# Editing a nanobody against a SnoaL-like protein

The target is a SnoaL-like domain-containing protein from Mycolicibacterium smegmatis.

Target sequence: MTDTPTPRQVLQKLLDGVSAGQWGELAALYAPDTVVEHPLARDHTRMLRGRDTLAAHFDRIAATGLCLTAGAPAFHDVTDPDLVIAEFIYSASASDGRTFDVPACFIWRVEQGLITHARDYLGTLSTP

Starting nanobody, numbered sequentially: EVQLVESGGGLVQPGGSLRLSCAASGSGFIVLYSAWYRQAPGKGRELVAGINSGGKANYADSVKGRFTISRDNAKNTLYLQMNSLRPEDTAVYYCAFDVVLRDSFNLERYWGQGTLVTVSS

Folding the sequences together gives this model.
């Protein structure tokens, strides 16, 4: 038995870190050569390669003052032990006080406790 | 789509002042952060000042105390008041808006085309 976190445990750690506003600590969950996709994005953030690029991206989010709280994820069973699929909702507030909900579906590969590939589907904003 | 147009650049003597404006047009977006960058000839683009939607500003050390960033939320307009200008402030100034689009949540950045500021005697 190993103490290496499972893919579900790693994804939960990311959601907990986001909910705690710990943007500067999140990149450590990713492999050095990780690939992160945002398939619905229109700019360069559609594909982020490498832990350092991802850390810079998290720093940009932190500078906005955006607060996100992740609801409890619904995990889906998969046969590949390195994959995790989770659906959840972010409850978001902008620094000017506006609020909205963001539906999310994350599909990740986690190897040796580190995220090696993430595909983050973040959907249409709604107001509560 | 989001479109950004800068204005207010020009020629000014050392010690003078300029006020830059950046107007955002379009619909279906929420602005979370706005910033001014500058690029001098032969150099990379560097952050000058940024401001989030709640009004918290940050500044490069080289401009603290001389430049003030502000925004008008009703007009989606970003400003940079530049006082005590020096020759080393000469650059093309670019505005950038970090937004989320209504149809998807991802932090995306849009750039203006730039406005030239020249500080010389």
């Amino acid at each position: 038995m190993t103490d290496t976190p499972t893919p579900r445990q790693v994804l939960q750690k990311l959601l907990d870190g986001v909910s705690a506003g710990q943007w500067g600590e999140l990149a450590a969950l990713y492999a050095p050569d990780t690939v992160v996709e945002h398939p619905l994005a229109r700019d360069h953030t559609r594909m982020l390669r490498g832990r350092d690029t991802l850390a810079a991206h998290f720093d940009r989010i932190a500078a906005t003052g955006l607060c996100l709280t992740a609801g409890a994820p619904a995990f889906h069973d998969v046969t590949d032990p390195d994959l995790v699929i989770a659906e959840f909702i972010y409850s978001a507030s902008a620094s000017d006080g506006r609020t909205f909900d963001v539906p999310a579906c994350f599909i990740w590969r986690v190897e040796q406790g580190l995220i090696t590939h993430a595909r983050d589907y973040l959907g249409t904003l709604s107001t509560p | 789509e989001v479109q950004l147009v800068e204005s207010g650049g020009g020629l000014v003597q050392p010690g003078g002042s300029l006020r830059l404006s950046c107007a955002a047009s379009g619909s279906g977006f929420i602005v979370l952060y706005s910033a001014w960058y500058r690029q001098a000839p032969g150099k990379g683009r560097e952050l000058v000042a940024g401001i989030n939607s709640g009004g918290k500003a940050n500044y490069a050390d080289s401009v603290k105390g001389r430049f003030t960033i502000s925004r008008d939320n009703a007009k989606n307009t970003l400003y940079l008041q530049m006082n005590s200008l020096r020759p080393e402030d000469t650059a093309v100034y670019y505005c950038a808006f970090d937004v989320v689009l209504r149809d998807s949540f991802n932090l995306e950045r849009y750039w203006g085309q730039g406005t030239l500021v020249t500080v010389s005697s």

All structures and effects on binding described here are computed, and none has been tested experimentally.

## Trial 1: p.Tyr33Lys and p.Phe105Trp

In the starting design, our first reference, Tyr33 (CDR1) touches target Ala63 and Thr64. Phe105 (CDR3) nestles among target Leu66, Leu68, Phe100, Val102, Leu122 and Leu125. Is this variant predicted to bind more tightly than the reference?

Result: No, far less tightly. No reliable binding arrangement emerges. Tryptophan may crowd the hydrophobic pocket, or lysine may poorly replace an aromatic ring; the pair cannot separate these possibilities.

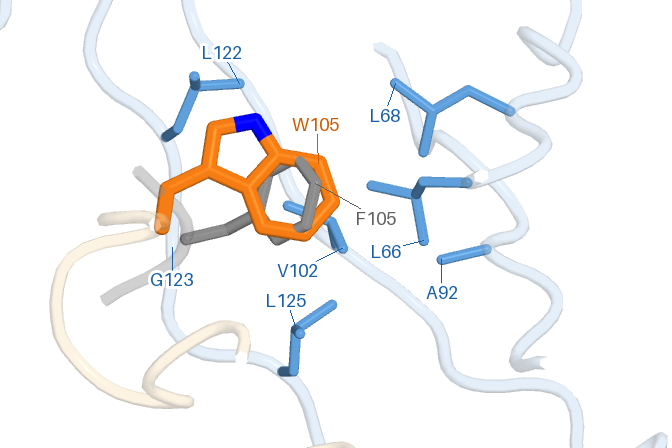
The p.Phe105Trp edit near target Leu66, Val102 and Leu122, with the old side chain gray, the new one orange and target residues blue. These views use one predicted model apiece and draw its polar contacts as dashes; the discussion ignores those that don't recur across predictions.

## Trial 2: p.Leu101Gln

Binder Leu101, in CDR3, rests against target Arg42. Is the edit predicted to enhance affinity, reduce it or be neutral?

Result: Affinity-enhancing in the model, so this variant becomes the reference. Gln101 still touches Arg42, while binder Asn106 loses its hydrogen bond to target Thr45. A polar amide may suit the charged neighbor better than leucine, but the contacts offer no clear explanation.

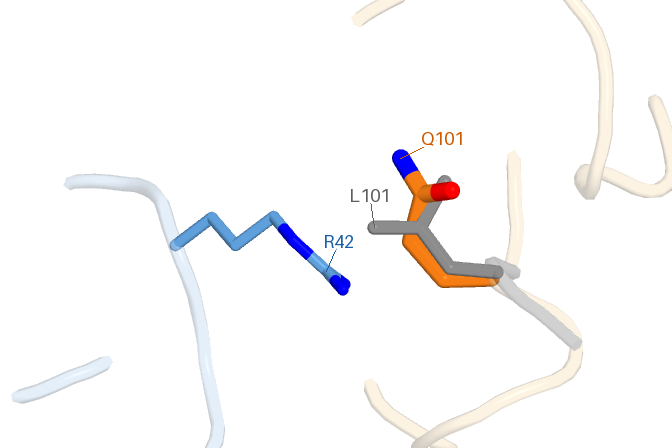
The p.Leu101Gln edit beside target Arg42.

## Trial 3: p.Asp103Gln and p.Arg109Val

In CDR3, Asp103 forms a salt bridge with target Arg42. Arg109 hydrogen-bonds through its backbone to target Asp43 and lies near the like-charged target Arg60. How does predicted affinity change?

Result: Predicted affinity falls sharply, and the complex cannot be modeled dependably. Losing the salt bridge is a plausible cause, although valine may contribute.

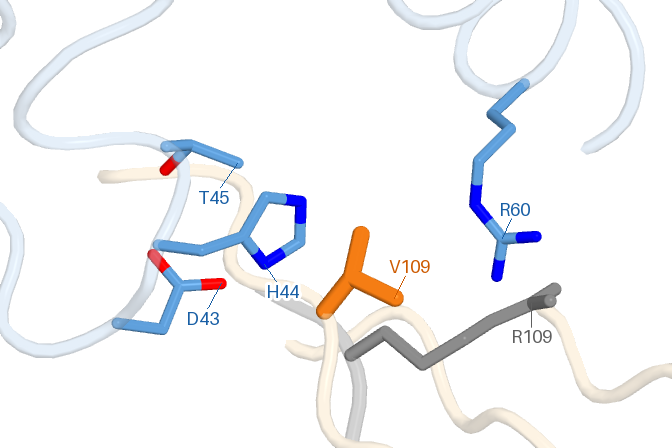
The p.Arg109Val edit near target Asp43, Thr45 and Arg60.

## Trial 4: p.Gly54Thr

The backbone of binder Gly54, in CDR2, hydrogen-bonds to target Ser95. Where does the variant land relative to the reference?

Result: Far below it in predicted binding, with no trustworthy placement on the target. Glycine permits backbone shapes that branched threonine resists, and this loop may need one.

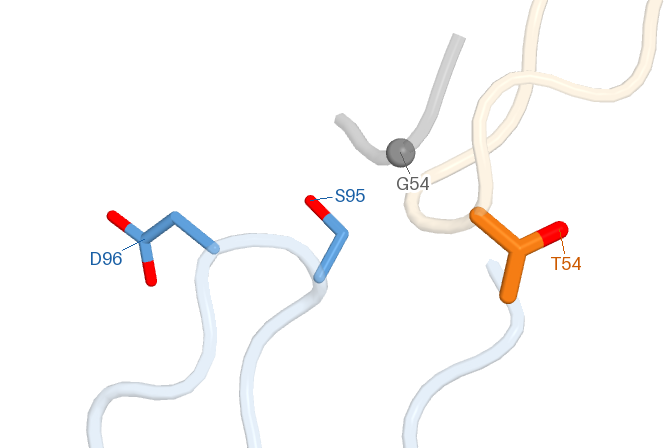
The p.Gly54Thr edit beside target Ser95 and Asp96.

## Trial 5: p.Asp98Ser

Binder Asp98, in CDR3, makes a salt bridge with target Arg60. Is the variant expected to bind more tightly than the reference?

Result: No, much less tightly, and its position on the target is uncertain. Serine cannot supply the negative charge, which this version of the binder seems to depend on.

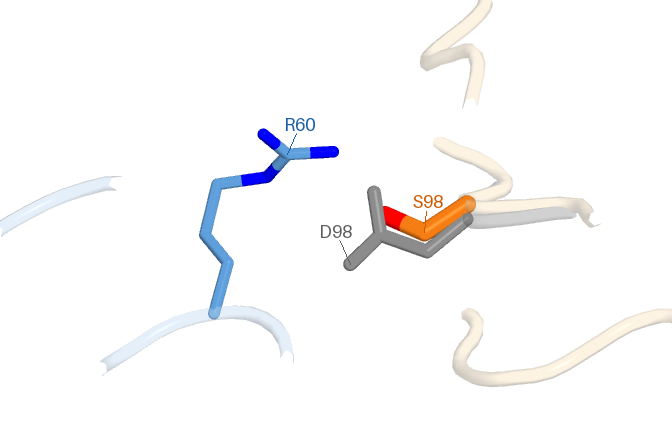
The p.Asp98Ser edit near target Arg60, overlaid on the reference's pose.

## Trial 6: p.Asn106Tyr

Binder Asn106, in CDR3, contacts target His38 and Ala41. In the model, is this edit enhancing, reducing or neutral for affinity?

Result: Affinity-enhancing, as predicted, and Tyr106 joins Gln101 in the new reference. Tyrosine keeps those contacts, reaches target Leu40 and Leu122, and hydrogen-bonds to the backbone of Asp120 and Leu122. A broad ring with a polar tip probably fills this site better, outweighing backbone hydrogen bonds lost by neighboring CDR3 residues.

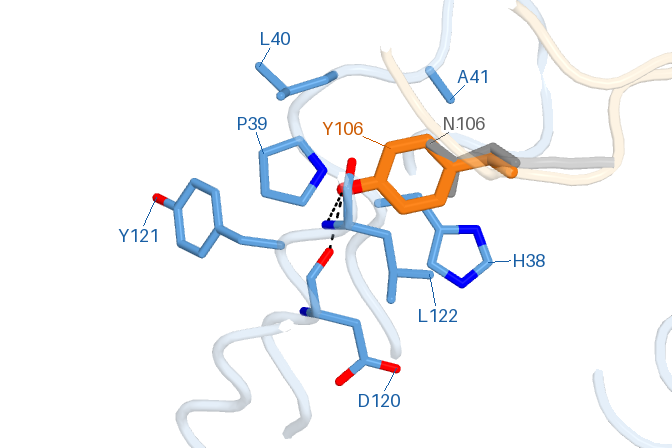
The p.Asn106Tyr edit among target His38, Leu40, Asp120 and Leu122.

## Trial 7: p.Tyr106Val and p.Arg109His

Binder Tyr106 spans from target His38 to Leu122, while binder Arg109 hydrogen-bonds to target Asp43 near Arg60. What happens to predicted affinity?

Result: Predicted affinity drops steeply. Val106 touches only His38 and Ala41, whereas His109 retains the backbone bond and leans on Arg60. Losing tyrosine's reach and hydrogen bonds is the likelier cause, though neither edit is tested alone.

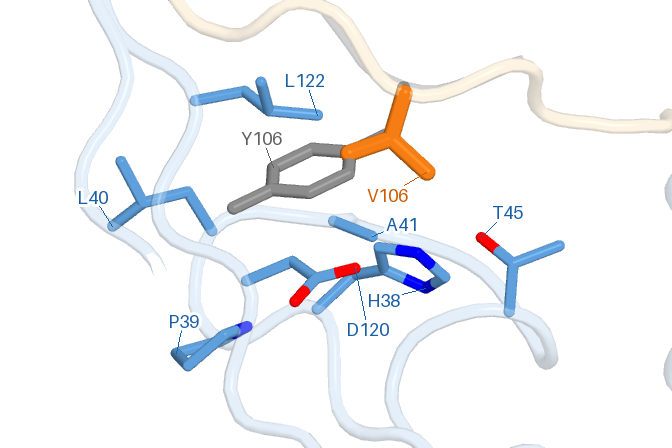
The p.Tyr106Val edit among target His38, Ala41, Asp120 and Leu122.

## Trial 8: p.Asp98Val

Binder Asp98 pairs with target Arg60 in the reference. Where does this variant rank against it?

Result: Far below it in predicted binding, with no convincing complex. Even with Tyr106 present, valine is not tolerated, perhaps because it puts a branched, nonpolar group beside arginine and offers no charge in return.

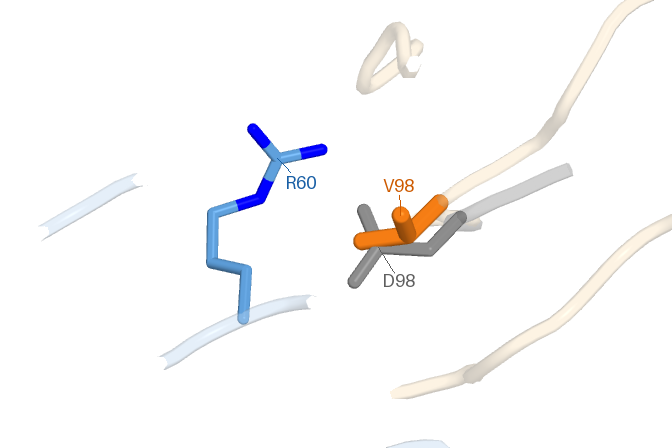
The p.Asp98Val edit near target Arg60, overlaid on the reference's pose.

## Trial 9: p.Leu32Ala

Binder Leu32, in CDR1, lies against target Thr64 and Leu66. Does the model have this variant binding more tightly?

Result: No, far less tightly. Ala32 reaches only Thr64, and binder Phe105 also loses touch with Leu66. Contacts gained elsewhere do not compensate, suggesting that leucine's bulk holds this hydrophobic cluster together.

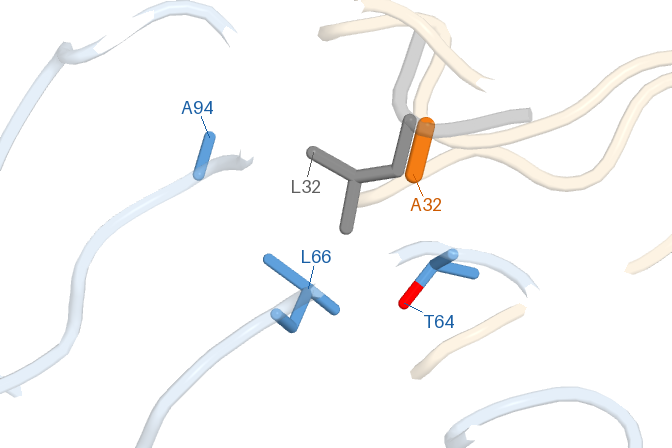
The p.Leu32Ala edit near target Thr64, Leu66 and Ala94.

## Trial 10: p.Leu107Phe

Binder Leu107, in CDR3, sits on a target helix at Arg60, Ile61 and Thr64. Would you class the predicted effect on affinity as enhancing, reducing or neutral?

Result: Affinity-reducing in the model. Phe107 keeps Ile61 and gains Leu66 but leaves Arg60 and Thr64. The flat ring apparently fits the helix less well than leucine.

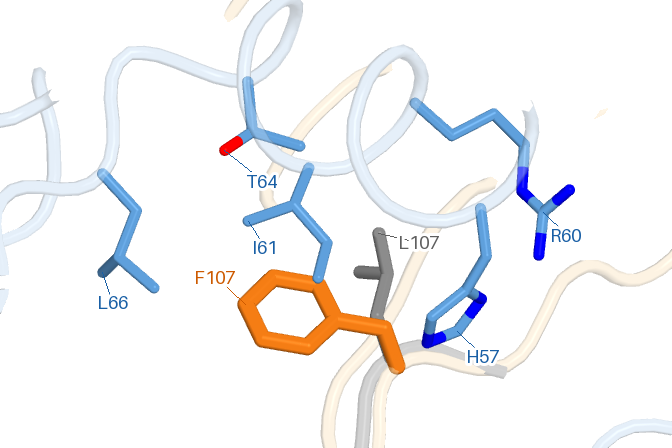
The p.Leu107Phe edit near target Arg60, Ile61, Thr64 and Leu66.

## Trial 11: p.Ser53Val and p.Asp98Glu

Binder Ser53, in CDR2, hydrogen-bonds to target Ser95 and Asp96, and binder Asp98 pairs with target Arg60. How does predicted affinity respond?

Result: Predicted affinity holds roughly steady, so the reference stays. Val53 trades hydrogen bonds for packing on the same residues, and Glu98 preserves the salt bridge. Both seem tolerated, although opposing effects could cancel.

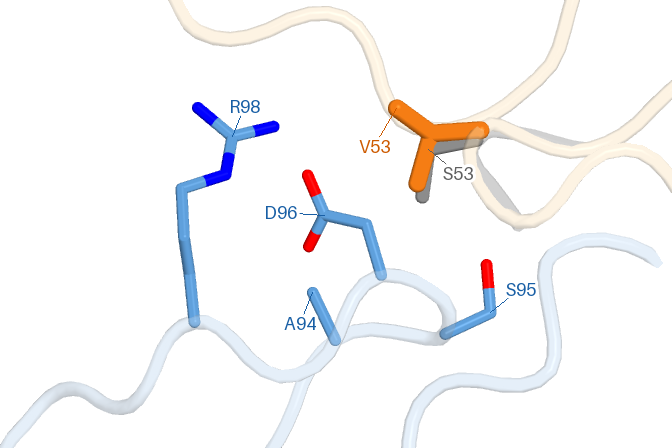
The p.Ser53Val edit beside target Ser95 and Asp96.

## Trial 12: p.Asn52Arg

Binder Asn52, in CDR2, touches target Thr64. Where does the variant stand relative to the reference?

Result: About on par in predicted binding, and the edit is not kept. Arg52 hydrogen-bonds to the backbone of target Ala62 and Ala63 and contacts Thr64, Gly65 and Ser95. The cost of immobilizing a long, charged side chain may offset these additions.

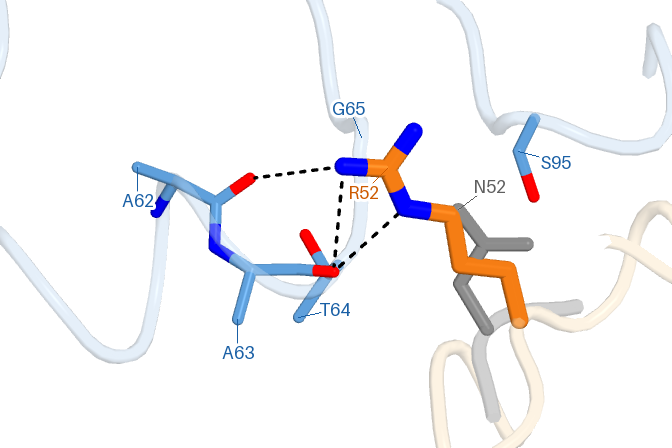
The p.Asn52Arg edit near target Ala62, Ala63, Thr64 and Ser95.

## Trial 13: p.Ser104Ala

Binder Ser104, in CDR3, touches target Leu40 and hydrogen-bonds to Arg42. Is tighter binding predicted for the variant?

Result: No, predicted binding is about as tight, and the reference is unchanged. Ala104 keeps the Leu40 contact without the hydrogen bond, so the hydroxyl appears dispensable.

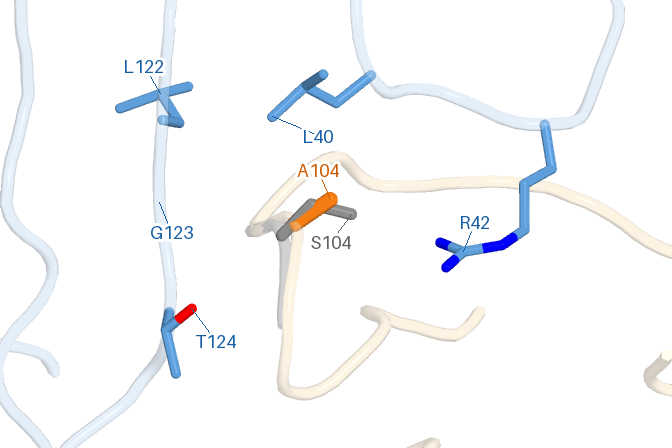
The p.Ser104Ala edit near target Leu40 and Arg42.

## Trial 14: p.Gly54Lys and p.Ser104Thr

Binder Gly54 hydrogen-bonds to target Ser95, and binder Ser104 contacts target Leu40 and Arg42. Is the pair expected to be affinity-enhancing, affinity-reducing or neutral?

Result: Strongly affinity-reducing in the model. Lys54 retains the backbone bond and touches target Gly65 and Ser95, but neighboring Ser53 shifts from Asp96 toward Thr64. Thr104 leaves Leu40 and only grazes target Arg42 and Thr124. Replacing glycine may distort CDR2, consistent with trial 4, but either edit could be responsible.

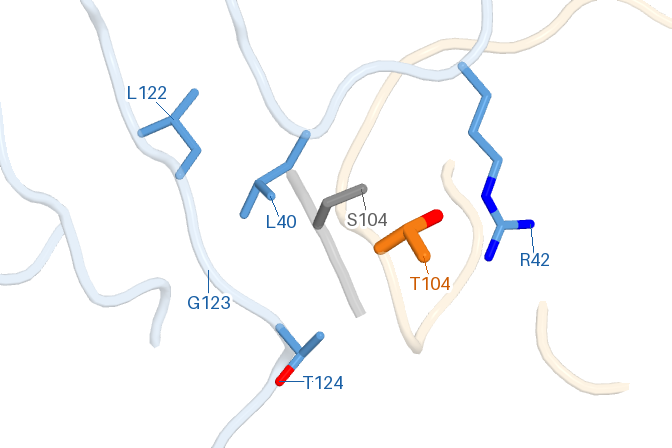
The p.Ser104Thr edit near target Leu40, Arg42 and Thr124.

## Trial 15: p.Asn52Gln and p.Asp98Ser

Binder Asn52 rests on target Thr64, and binder Asp98 forms its salt bridge with target Arg60. Which way does predicted affinity move?

Result: Predicted affinity rises, and both edits enter the reference. Gln52 hydrogen-bonds to the backbone of target Ala63 and touches Thr64 and Ser95, while Ser98 makes no consistent target contact. Binder Ser53 gains a hydrogen bond to target Asp96.

The same serine edit fared badly in trial 5, before Tyr106 and Gln52 were present. Their added contacts may make the salt bridge unnecessary, but neither edit here can be credited individually.

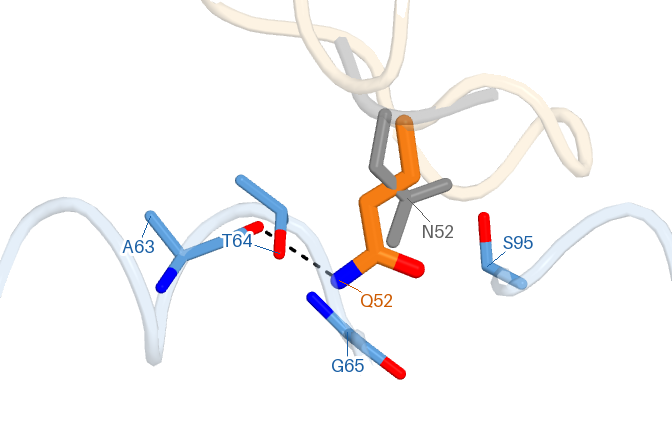
The p.Asn52Gln edit near target Ala63, Thr64 and Ser95.

## The final design

The best design overall carries p.Asn52Gln, p.Asp98Ser, p.Leu101Gln and p.Asn106Tyr. Its predicted binding is far better than the starting design's, and its interface is modeled with confidence.

Final sequence: EVQLVESGGGLVQPGGSLRLSCAASGSGFIVLYSAWYRQAPGKGRELVAGIQSGGKANYADSVKGRFTISRDNAKNTLYLQMNSLRPEDTAVYYCAFSVVQRDSFYLERYWGQGTLVTVSS

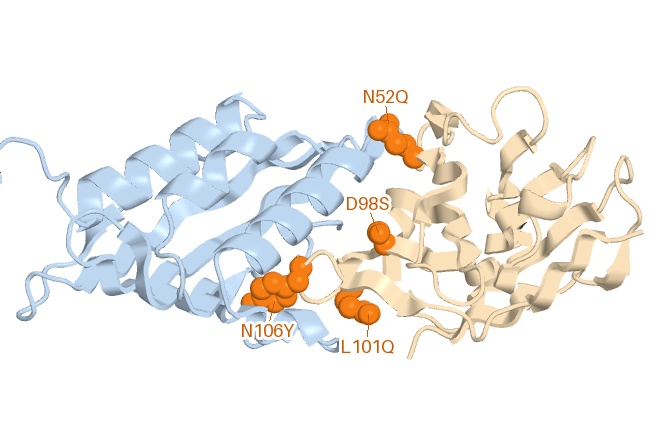
The final complex, with the target pale blue, the binder pale orange and side chains that differ from the start as orange spheres.

## What this target wants from a binder

The predictions favor a hydrophobic core: binder Leu32 and Phe105 around target Leu66, and Leu107 along the helix at Arg60, Ile61 and Thr64. At binder position 106 they favor tyrosine, which packs between target His38 and Leu122 while hydrogen-bonding to the backbone.

Around that core, they favor binder Gln101 and Asp103 facing target Arg42, and Gly54 beside target Ser95. Position 98 depends on context: aspartate or glutamate pairs with target Arg60, while serine does well only in the design that also has Gln52 and Tyr106. Binder positions 52 and 53 allow some variety, and 104 accepts serine or alanine.

The predictions argue against alanine at binder position 32, threonine at 54, valine at 98 and phenylalanine at 107. Lys33, Lys54, Gln103, Thr104, Trp105, Val106, Val109 and His109 also warrant caution, though each appears only in a pair of edits.